# Shaping a minibinder against a UspA domain-containing protein

Our target was a UspA domain-containing protein from Cyanobacteriota.

Target sequence: MFETVLLAIDHSSQTTETEAVGLQLARQHGSRVVLLSVVEEEEGSMHDPVAVTQLLEQARSRFEQAGLPCDVFERQGKPAFVIGDVADEINADVIVIGTRGITLEEDQHSTAARVIQLAPCPVLVVP

Starting minibinder: MIYKLELEKGILKIIAYDDKGKKVVEVKLENVSSAVLKPGKIIVTVEINDDKPILVYKKEELQ

The two are predicted to dock like this:
């Protein structure tokens, strides 16, 4: 049973699908939901903290409208390390992440593959 | 440890046995369409909405 769900939110085109999967999982299990976005150091779509905050607030609003109040975490660092650290900090029972349409076999150095390697709990990967 | 996967009517049981054949772990998951044992991990396909996300368990996480 998944009592605490950590959902990683980014600017990918698949974030809406990842959120929908995470939301349904949380509803089915009555889970506590934590939304996490990682502000990357210098490069990538997640390097702007203002844009990341807006992304998180939009996601929180969607979860609240669906009847699932959630906590919101914004952290700076390398995504896979931050996700693993937060999962440990909150005692997450599952991490929900997207792959941007890339299978785990196609990119062993992807963020998703690194999250699986580092995570203290199971990882739900949304294609 | 020896792992056994039992899938019936969307319910997956993951069972681990010690070297003496004693059941030491049992995890139950719902809405499962398939499950595969891999070295060091278990790959479970779950049905959520019209999606089939993949749940990855590392074997040390089953304790």
């Amino acid at each position: 049973m998944f009592e605490t769900v950590l959902l990683a939110i980014d600017h990918s085109s698949q974030t809406t699908e990842t959120e929908a999967v995470g939301l349904q999982l949380a509803r089915q299990h009555g889970s506590r939901v934590v939304l996490l976005s990682v502000v990357e150091e210098e490069e990538g779509s997640m390097h702007d903290p203002v844009a990341v905050t807006q992304l998180l607030e939009q996601a929180r609003s969607r979860f609240e409208q669906a009847g699932l109040p959630c906590d919101v975490f914004e952290r700076q660092g390398k995504p896979a390390f931050v996700i693993g650290d937060v999962a440990d900090e909150i005692n997450a029972d599952v991490i929900v992440i997207g792959t941007r349409g890339i299978t785990l076999e196609e990119d062993q150095h992807s963020t998703a593959a690194r999250v699986i390697q580092l995570a203290p709990c199971p990882v739900l990967v949304v294609p | 440890m020896i792992y056994k996967l039992e899938l019936e009517k969307g319910i997956l049981k993951i069972i681990a046995y010690d070297d003496k054949g004693k059941k030491v772990v049992e995890v139950k998951l719902e809405n499962v369409s398939s499950a595969v044992l891999k070295p060091g991990k278990i790959i479970v396909t779950v049905e959520i909405n019209d999606d089939k996300p993949i749940l990855v368990y590392k074997k040390e996480e089953l304790q």

All the structures and outcomes here were predicted by a model, and none was measured in an experiment.

## The binder's sixth strand and charged contacts

In round one, binder Tyr57 to Val ranked better and gave us a new parent sequence. Both side chains, on the binder's sixth strand, rested against target Pro122. So the aromatic ring seemed dispensable, though the contacts did not explain the gain.

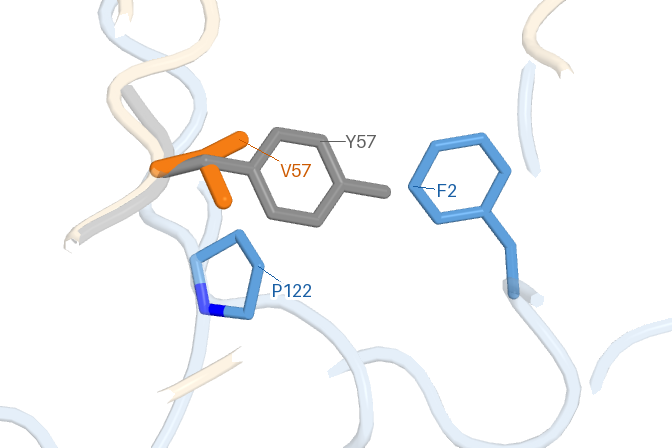
Tyr57 to Val near target Phe2 and Pro122, with the old side chain gray, the new one orange and target residues blue. Each close-up shows one of several predicted models, with close polar atoms joined by dashes; the text follows the consensus of the predictions, so the two can differ.

In round two, binder Lys38 to Arg was predicted to be severely damaging. The lysine, on the fourth strand, had formed a salt bridge with target Glu105, and the variant could not be placed reliably. Arginine kept the positive charge, so perhaps its broader tip fitted poorly.

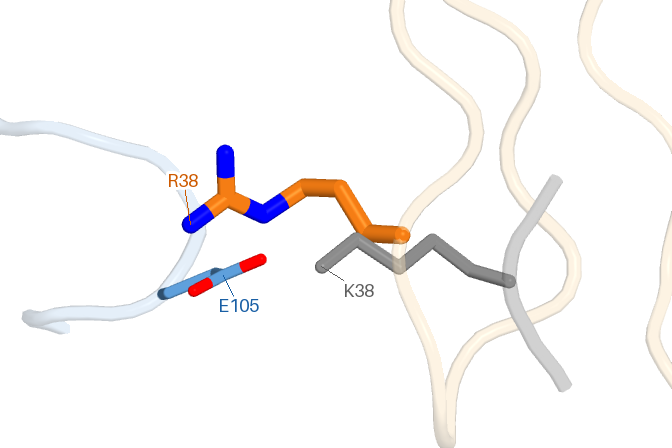
Lys38 to Arg, laid onto the parent's pose, with target Glu105.

Next, binder Lys58 to Leu ranked far worse. This sixth-strand lysine had hydrogen-bonded to the backbone of target Ile116, Gln117 and Ala119, around the end of a helix. Leucine's side chain had no donor to offer those carbonyls, which probably explained why no convincing complex emerged.

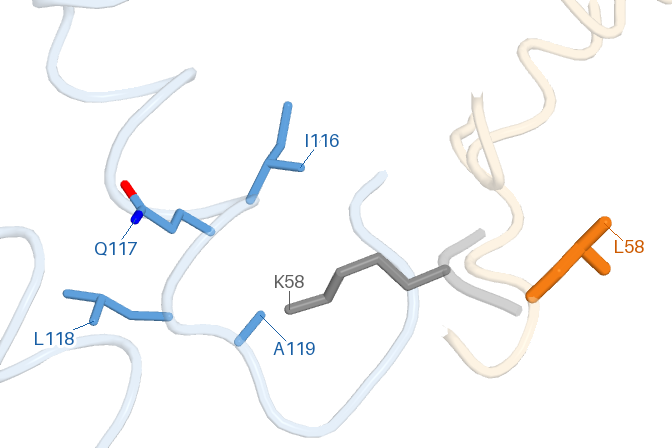
Lys58 to Leu, overlaid on the parent's pose, with target Ile116, Gln117, Leu118 and Ala119.

Round four, binder Glu61 to Gln, was expected to enhance affinity, and it joined Val57 in the parent sequence. The glutamate, in the loop after the sixth strand, had hydrogen-bonded to the backbone of target Cys121 and touched Cys121 and Pro122. Glutamine kept all that, adding a bond to the target's Ala119 backbone and contact with Pro120. Elsewhere, binder Leu29 met target Phe2. A neutral amide, able to donate as well as accept hydrogen bonds, plausibly suited this stretch of backbone better than a carboxylate.

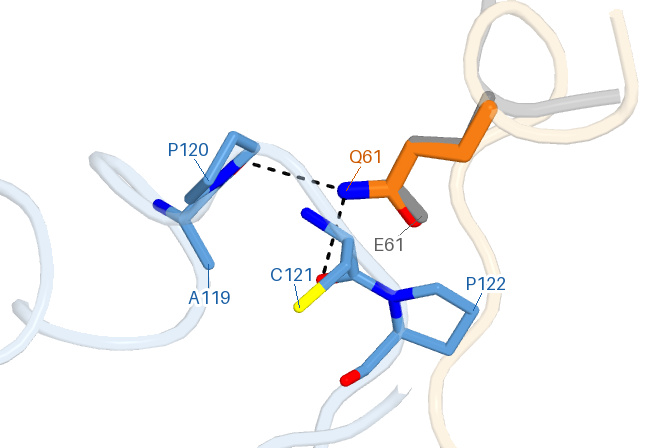
Glu61 to Gln beside target Ala119, Pro120, Cys121 and Pro122.

## Around target Pro122, Leu124 and Phe2

In round five, binder Val57 to Met was predicted to be tolerated, ranking about level with the parent sequence. Methionine lay against target Pro122 just as valine had, so the extra length apparently bought nothing. Valine stayed.

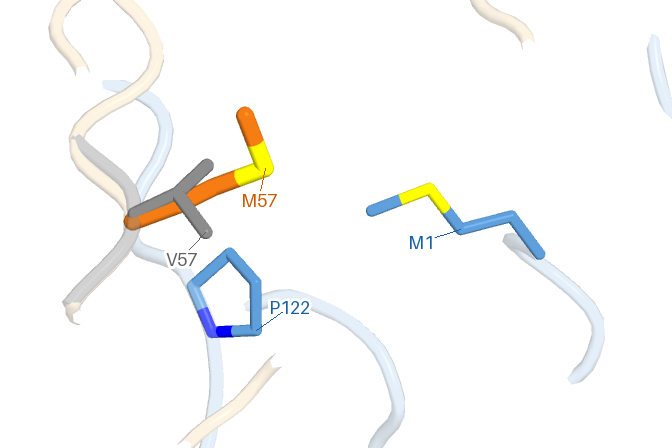
Val57 to Met with target Met1 and Pro122.

Binder Leu55 to Glu, in round six, was predicted to diminish binding sharply. From the sixth strand, leucine had nestled against target Pro122 and Leu124, and with glutamate there was no dependable bound arrangement. The likely cost was pushing a charge, which prefers water, into a greasy patch.

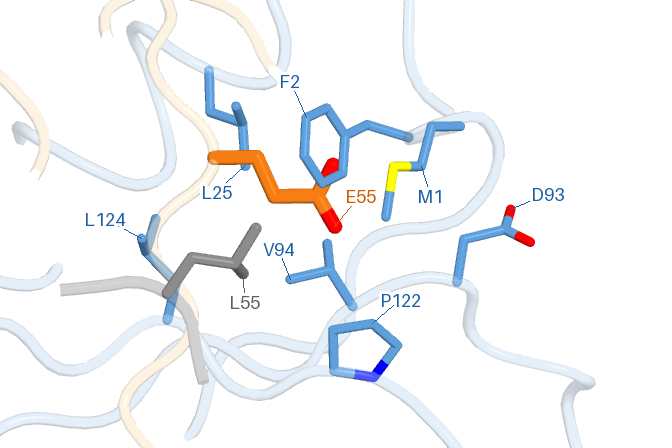
Leu55 to Glu, laid onto the parent's pose, among target residues including Phe2, Pro122 and Leu124.

Round seven took binder Leu29 to Val, and the ranking was essentially unchanged. On the third strand, the shorter side chain still reached target Phe2, which binder Leu55 now touched too. Either hydrophobic residue seemed adequate, and the parent sequence kept leucine.

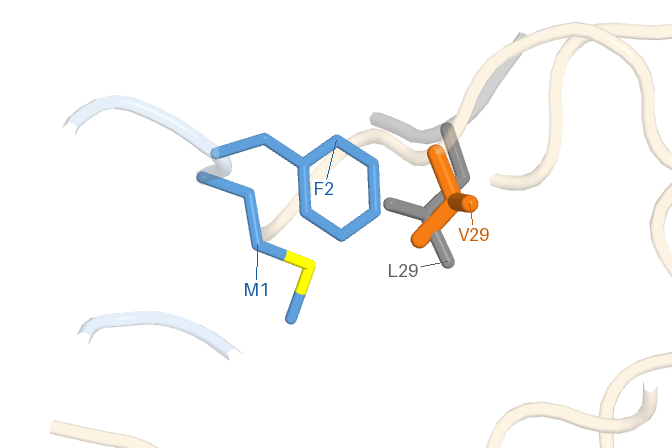
Leu29 to Val beside target Met1 and Phe2.

## The strand pairing and an outlying loop

In round eight, binder Ile54 to Asn underperformed badly in silico. Isoleucine had made a backbone-to-backbone hydrogen bond with target Val125, and the variant had no trustworthy docked position. Why should a side chain matter to a backbone bond? One possibility was that beta-branched isoleucine held the sixth strand extended, a shape that asparagine favors much less.

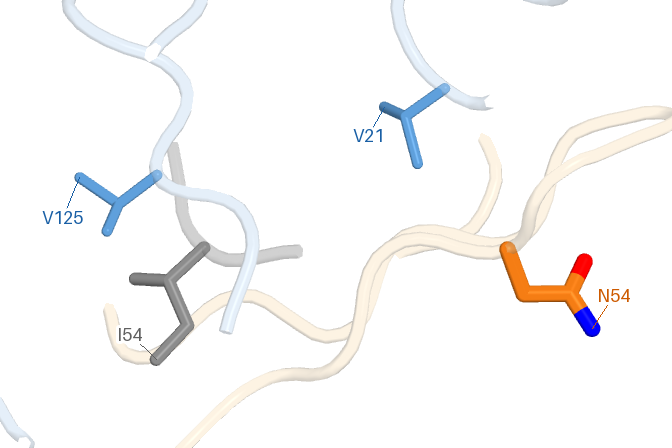
Ile54 to Asn, overlaid on the parent's pose, with target Val21 and Val125.

Then binder Val56 to Glu was expected to reduce affinity greatly. Valine had paired its backbone with target Val123 while its side chain leaned on target Ile116. The modelled complex became uncertain, possibly because a carboxylate suited neither that nonpolar neighbor nor the strand.

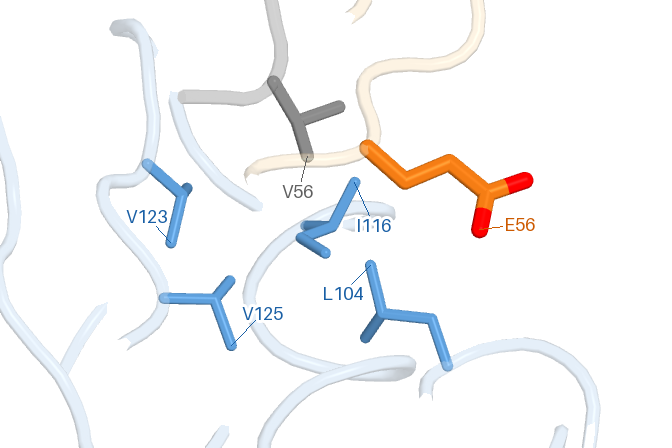
Val56 to Glu, laid onto the parent's pose, with target Leu104, Ile116, Val123 and Val125.

In round ten, binder Lys20 to Asn ranked about the same and was not carried forward. Neither residue in this loop made lasting contact with the target. Binder Leu29 lost its contact with target Phe2, which suggested that this touch contributed little.

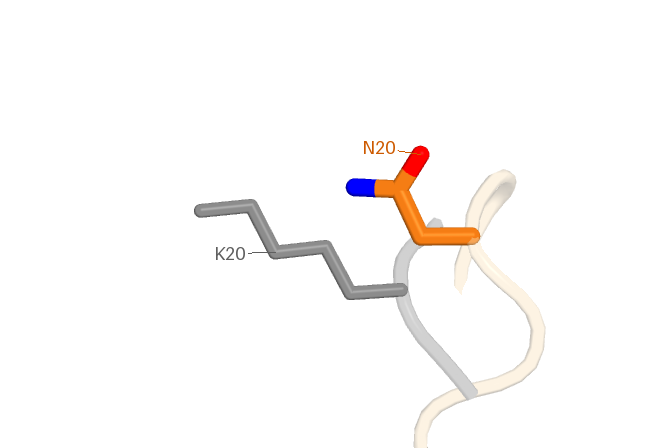
Lys20 to Asn, with no target residue close enough to draw.

Round eleven, binder Val56 to Tyr, ranked far worse. Valine's contact with target Ile116 and its pairing with Val123 gave way to an unreliable placement. Tyrosine carried no charge, so bulk beside the paired strands looked the likelier problem.

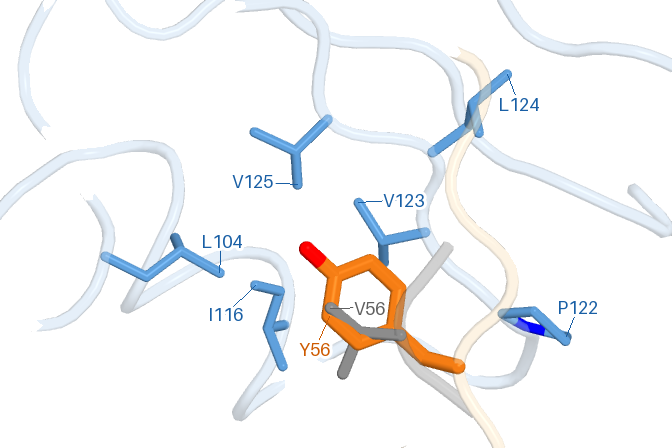
Val56 to Tyr, overlaid on the parent's pose, among target residues including Leu104, Ile116, Val123 and Val125.

Binder Val56 to Trp followed, and was predicted to be highly damaging. Again, no credible complex emerged, although tryptophan offered plenty of hydrophobic surface. Glutamate, tyrosine and tryptophan were all larger than valine and lacked its beta branch, so the site beside target Ile116 appeared to need something compact.

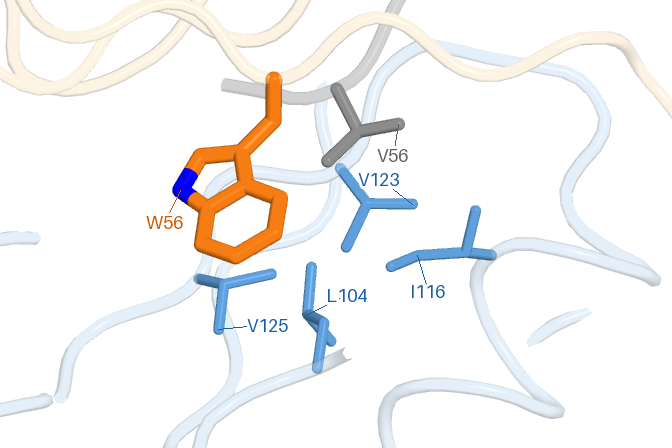
Val56 to Trp, laid onto the parent's pose, with target Leu104, Ile116, Val123 and Val125.

## The binder's flanking loops and fifth strand

In round thirteen, binder Gln61 to Arg underperformed by a wide margin in silico. Glutamine had bonded to the backbone of target Ala119 and Cys121, whereas the arginine variant found no well-defined position. Arginine could also donate hydrogen bonds, so its length or charge may have been the obstacle.

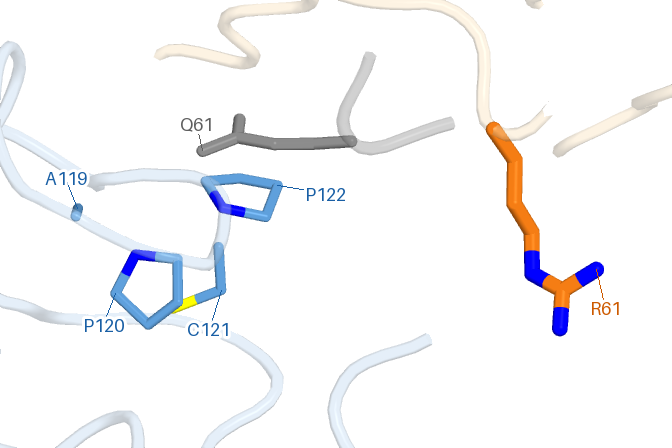
Gln61 to Arg, overlaid on the parent's pose, with target Ala119, Pro120, Cys121 and Pro122.

Binder Ile48 to Lys, in round fourteen, was expected to reduce affinity steeply. From the loop before the sixth strand, isoleucine had covered Val21, Gln24 and Leu25 on a target helix. With lysine the docking was doubtful, presumably because a flexible, charged side chain was a poor match for that largely nonpolar face.

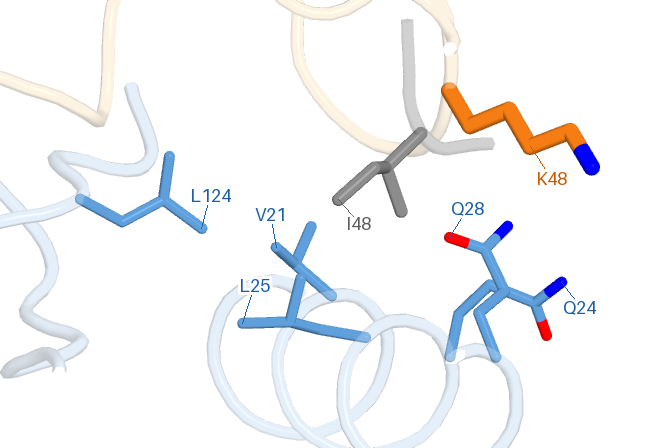
Ile48 to Lys, laid onto the parent's pose, near target residues including Val21, Gln24 and Leu25.

In round fifteen, binder Val46 to Met was predicted to boost binding, and the mutation entered the parent sequence. On the fifth strand, both residues only grazed target Leu124, and binder Ile48 actually lost contact with target Leu25. Methionine may have adjusted the binder's own packing, but the contacts left the gain unexplained.

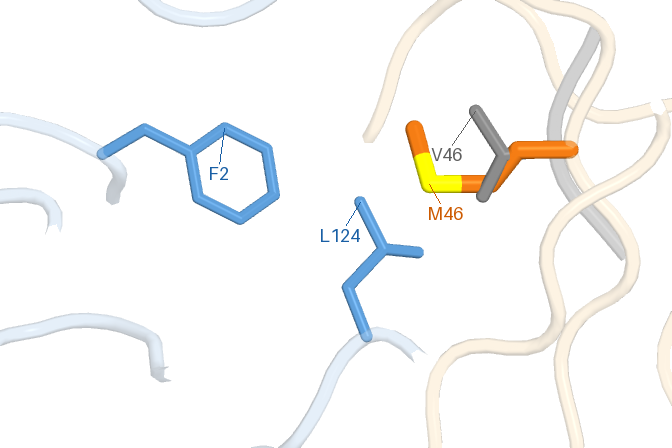
Val46 to Met with target Phe2 and Leu124.

Round sixteen, binder Asn49 to Met, ranked far worse than that new parent. This loop asparagine had hydrogen-bonded to the backbone of target Ala20 and sat against Gln24. The variant could not be positioned with any certainty, perhaps because methionine had no amide to make that bond.

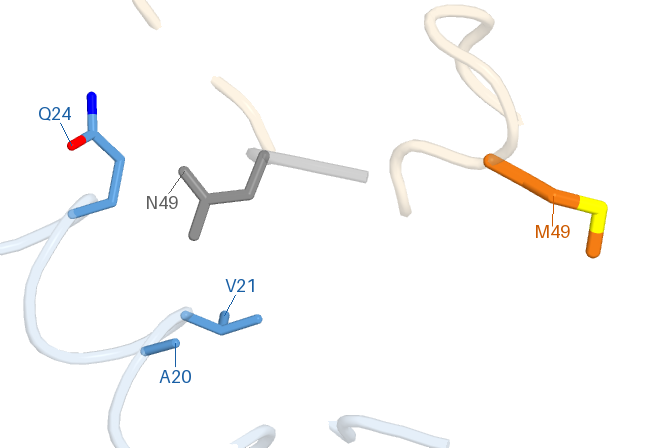
Asn49 to Met, overlaid on the parent's pose, with target Ala20, Val21 and Gln24.

In round seventeen, binder Gln61 to Tyr ranked worse, so glutamine stayed. Tyrosine kept the hydrogen bond to the target's Ala119 backbone and still touched Pro120 and Cys121, but it lost the bond to Cys121 and the contact with Pro122. Of the residues tried here, glutamine seemed to fit this target loop most completely.

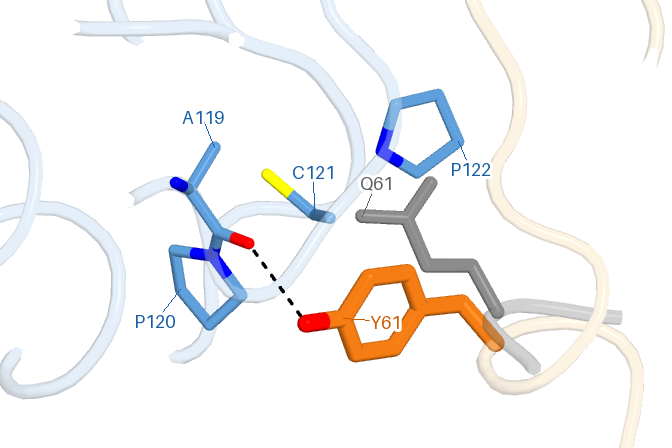
Gln61 to Tyr beside target Ala119, Pro120, Cys121 and Pro122.

## The whole interface

The best design overall combined Tyr57 to Val, Glu61 to Gln and Val46 to Met. It ranked far better than the start, and its interface was predicted with confidence.

Final minibinder: MIYKLELEKGILKIIAYDDKGKKVVEVKLENVSSAVLKPGKIIVTMEINDDKPILVVKKEQLQ

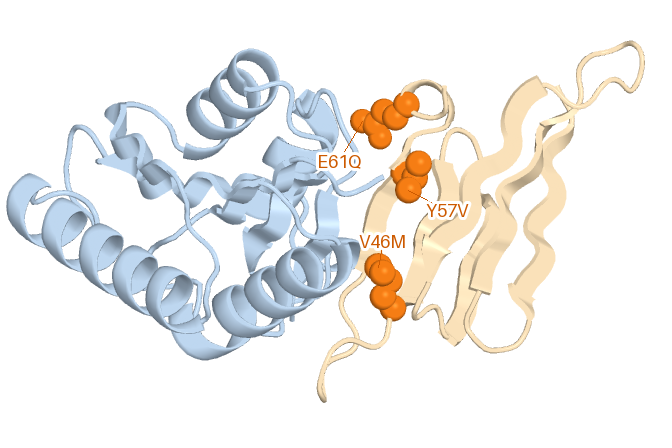
The whole final complex, with the target pale blue, the binder pale orange and the side chains that differ from the start as orange spheres.

So what did this target want from a binder? The predictions favored a strand paired with target Val123 and Val125, carrying strand-forming isoleucine at binder position 54, hydrophobic leucine at 55 and compact valine at 56. At 57, valine outranked tyrosine, and methionine did about as well as valine.

On one flank, they favored nonpolar Ile48 and hydrogen-bonding Asn49 on the binder, facing the target helix, with methionine nearby at 46. On the other, they favored donors for the target's backbone, binder Lys58 and Gln61. Binder Pro53 and the stretch around Leu29 also met the target, although only position 29 was varied there.

The things to avoid, on these predictions, were charges at binder positions 48, 55 and 56, large rings at 56, a poor strand former at 54, and the loss of hydrogen-bonding side chains at 49 and 58. Even related chemistry was no guarantee, since arginine could stand in for neither the binder's Lys38 nor its Gln61.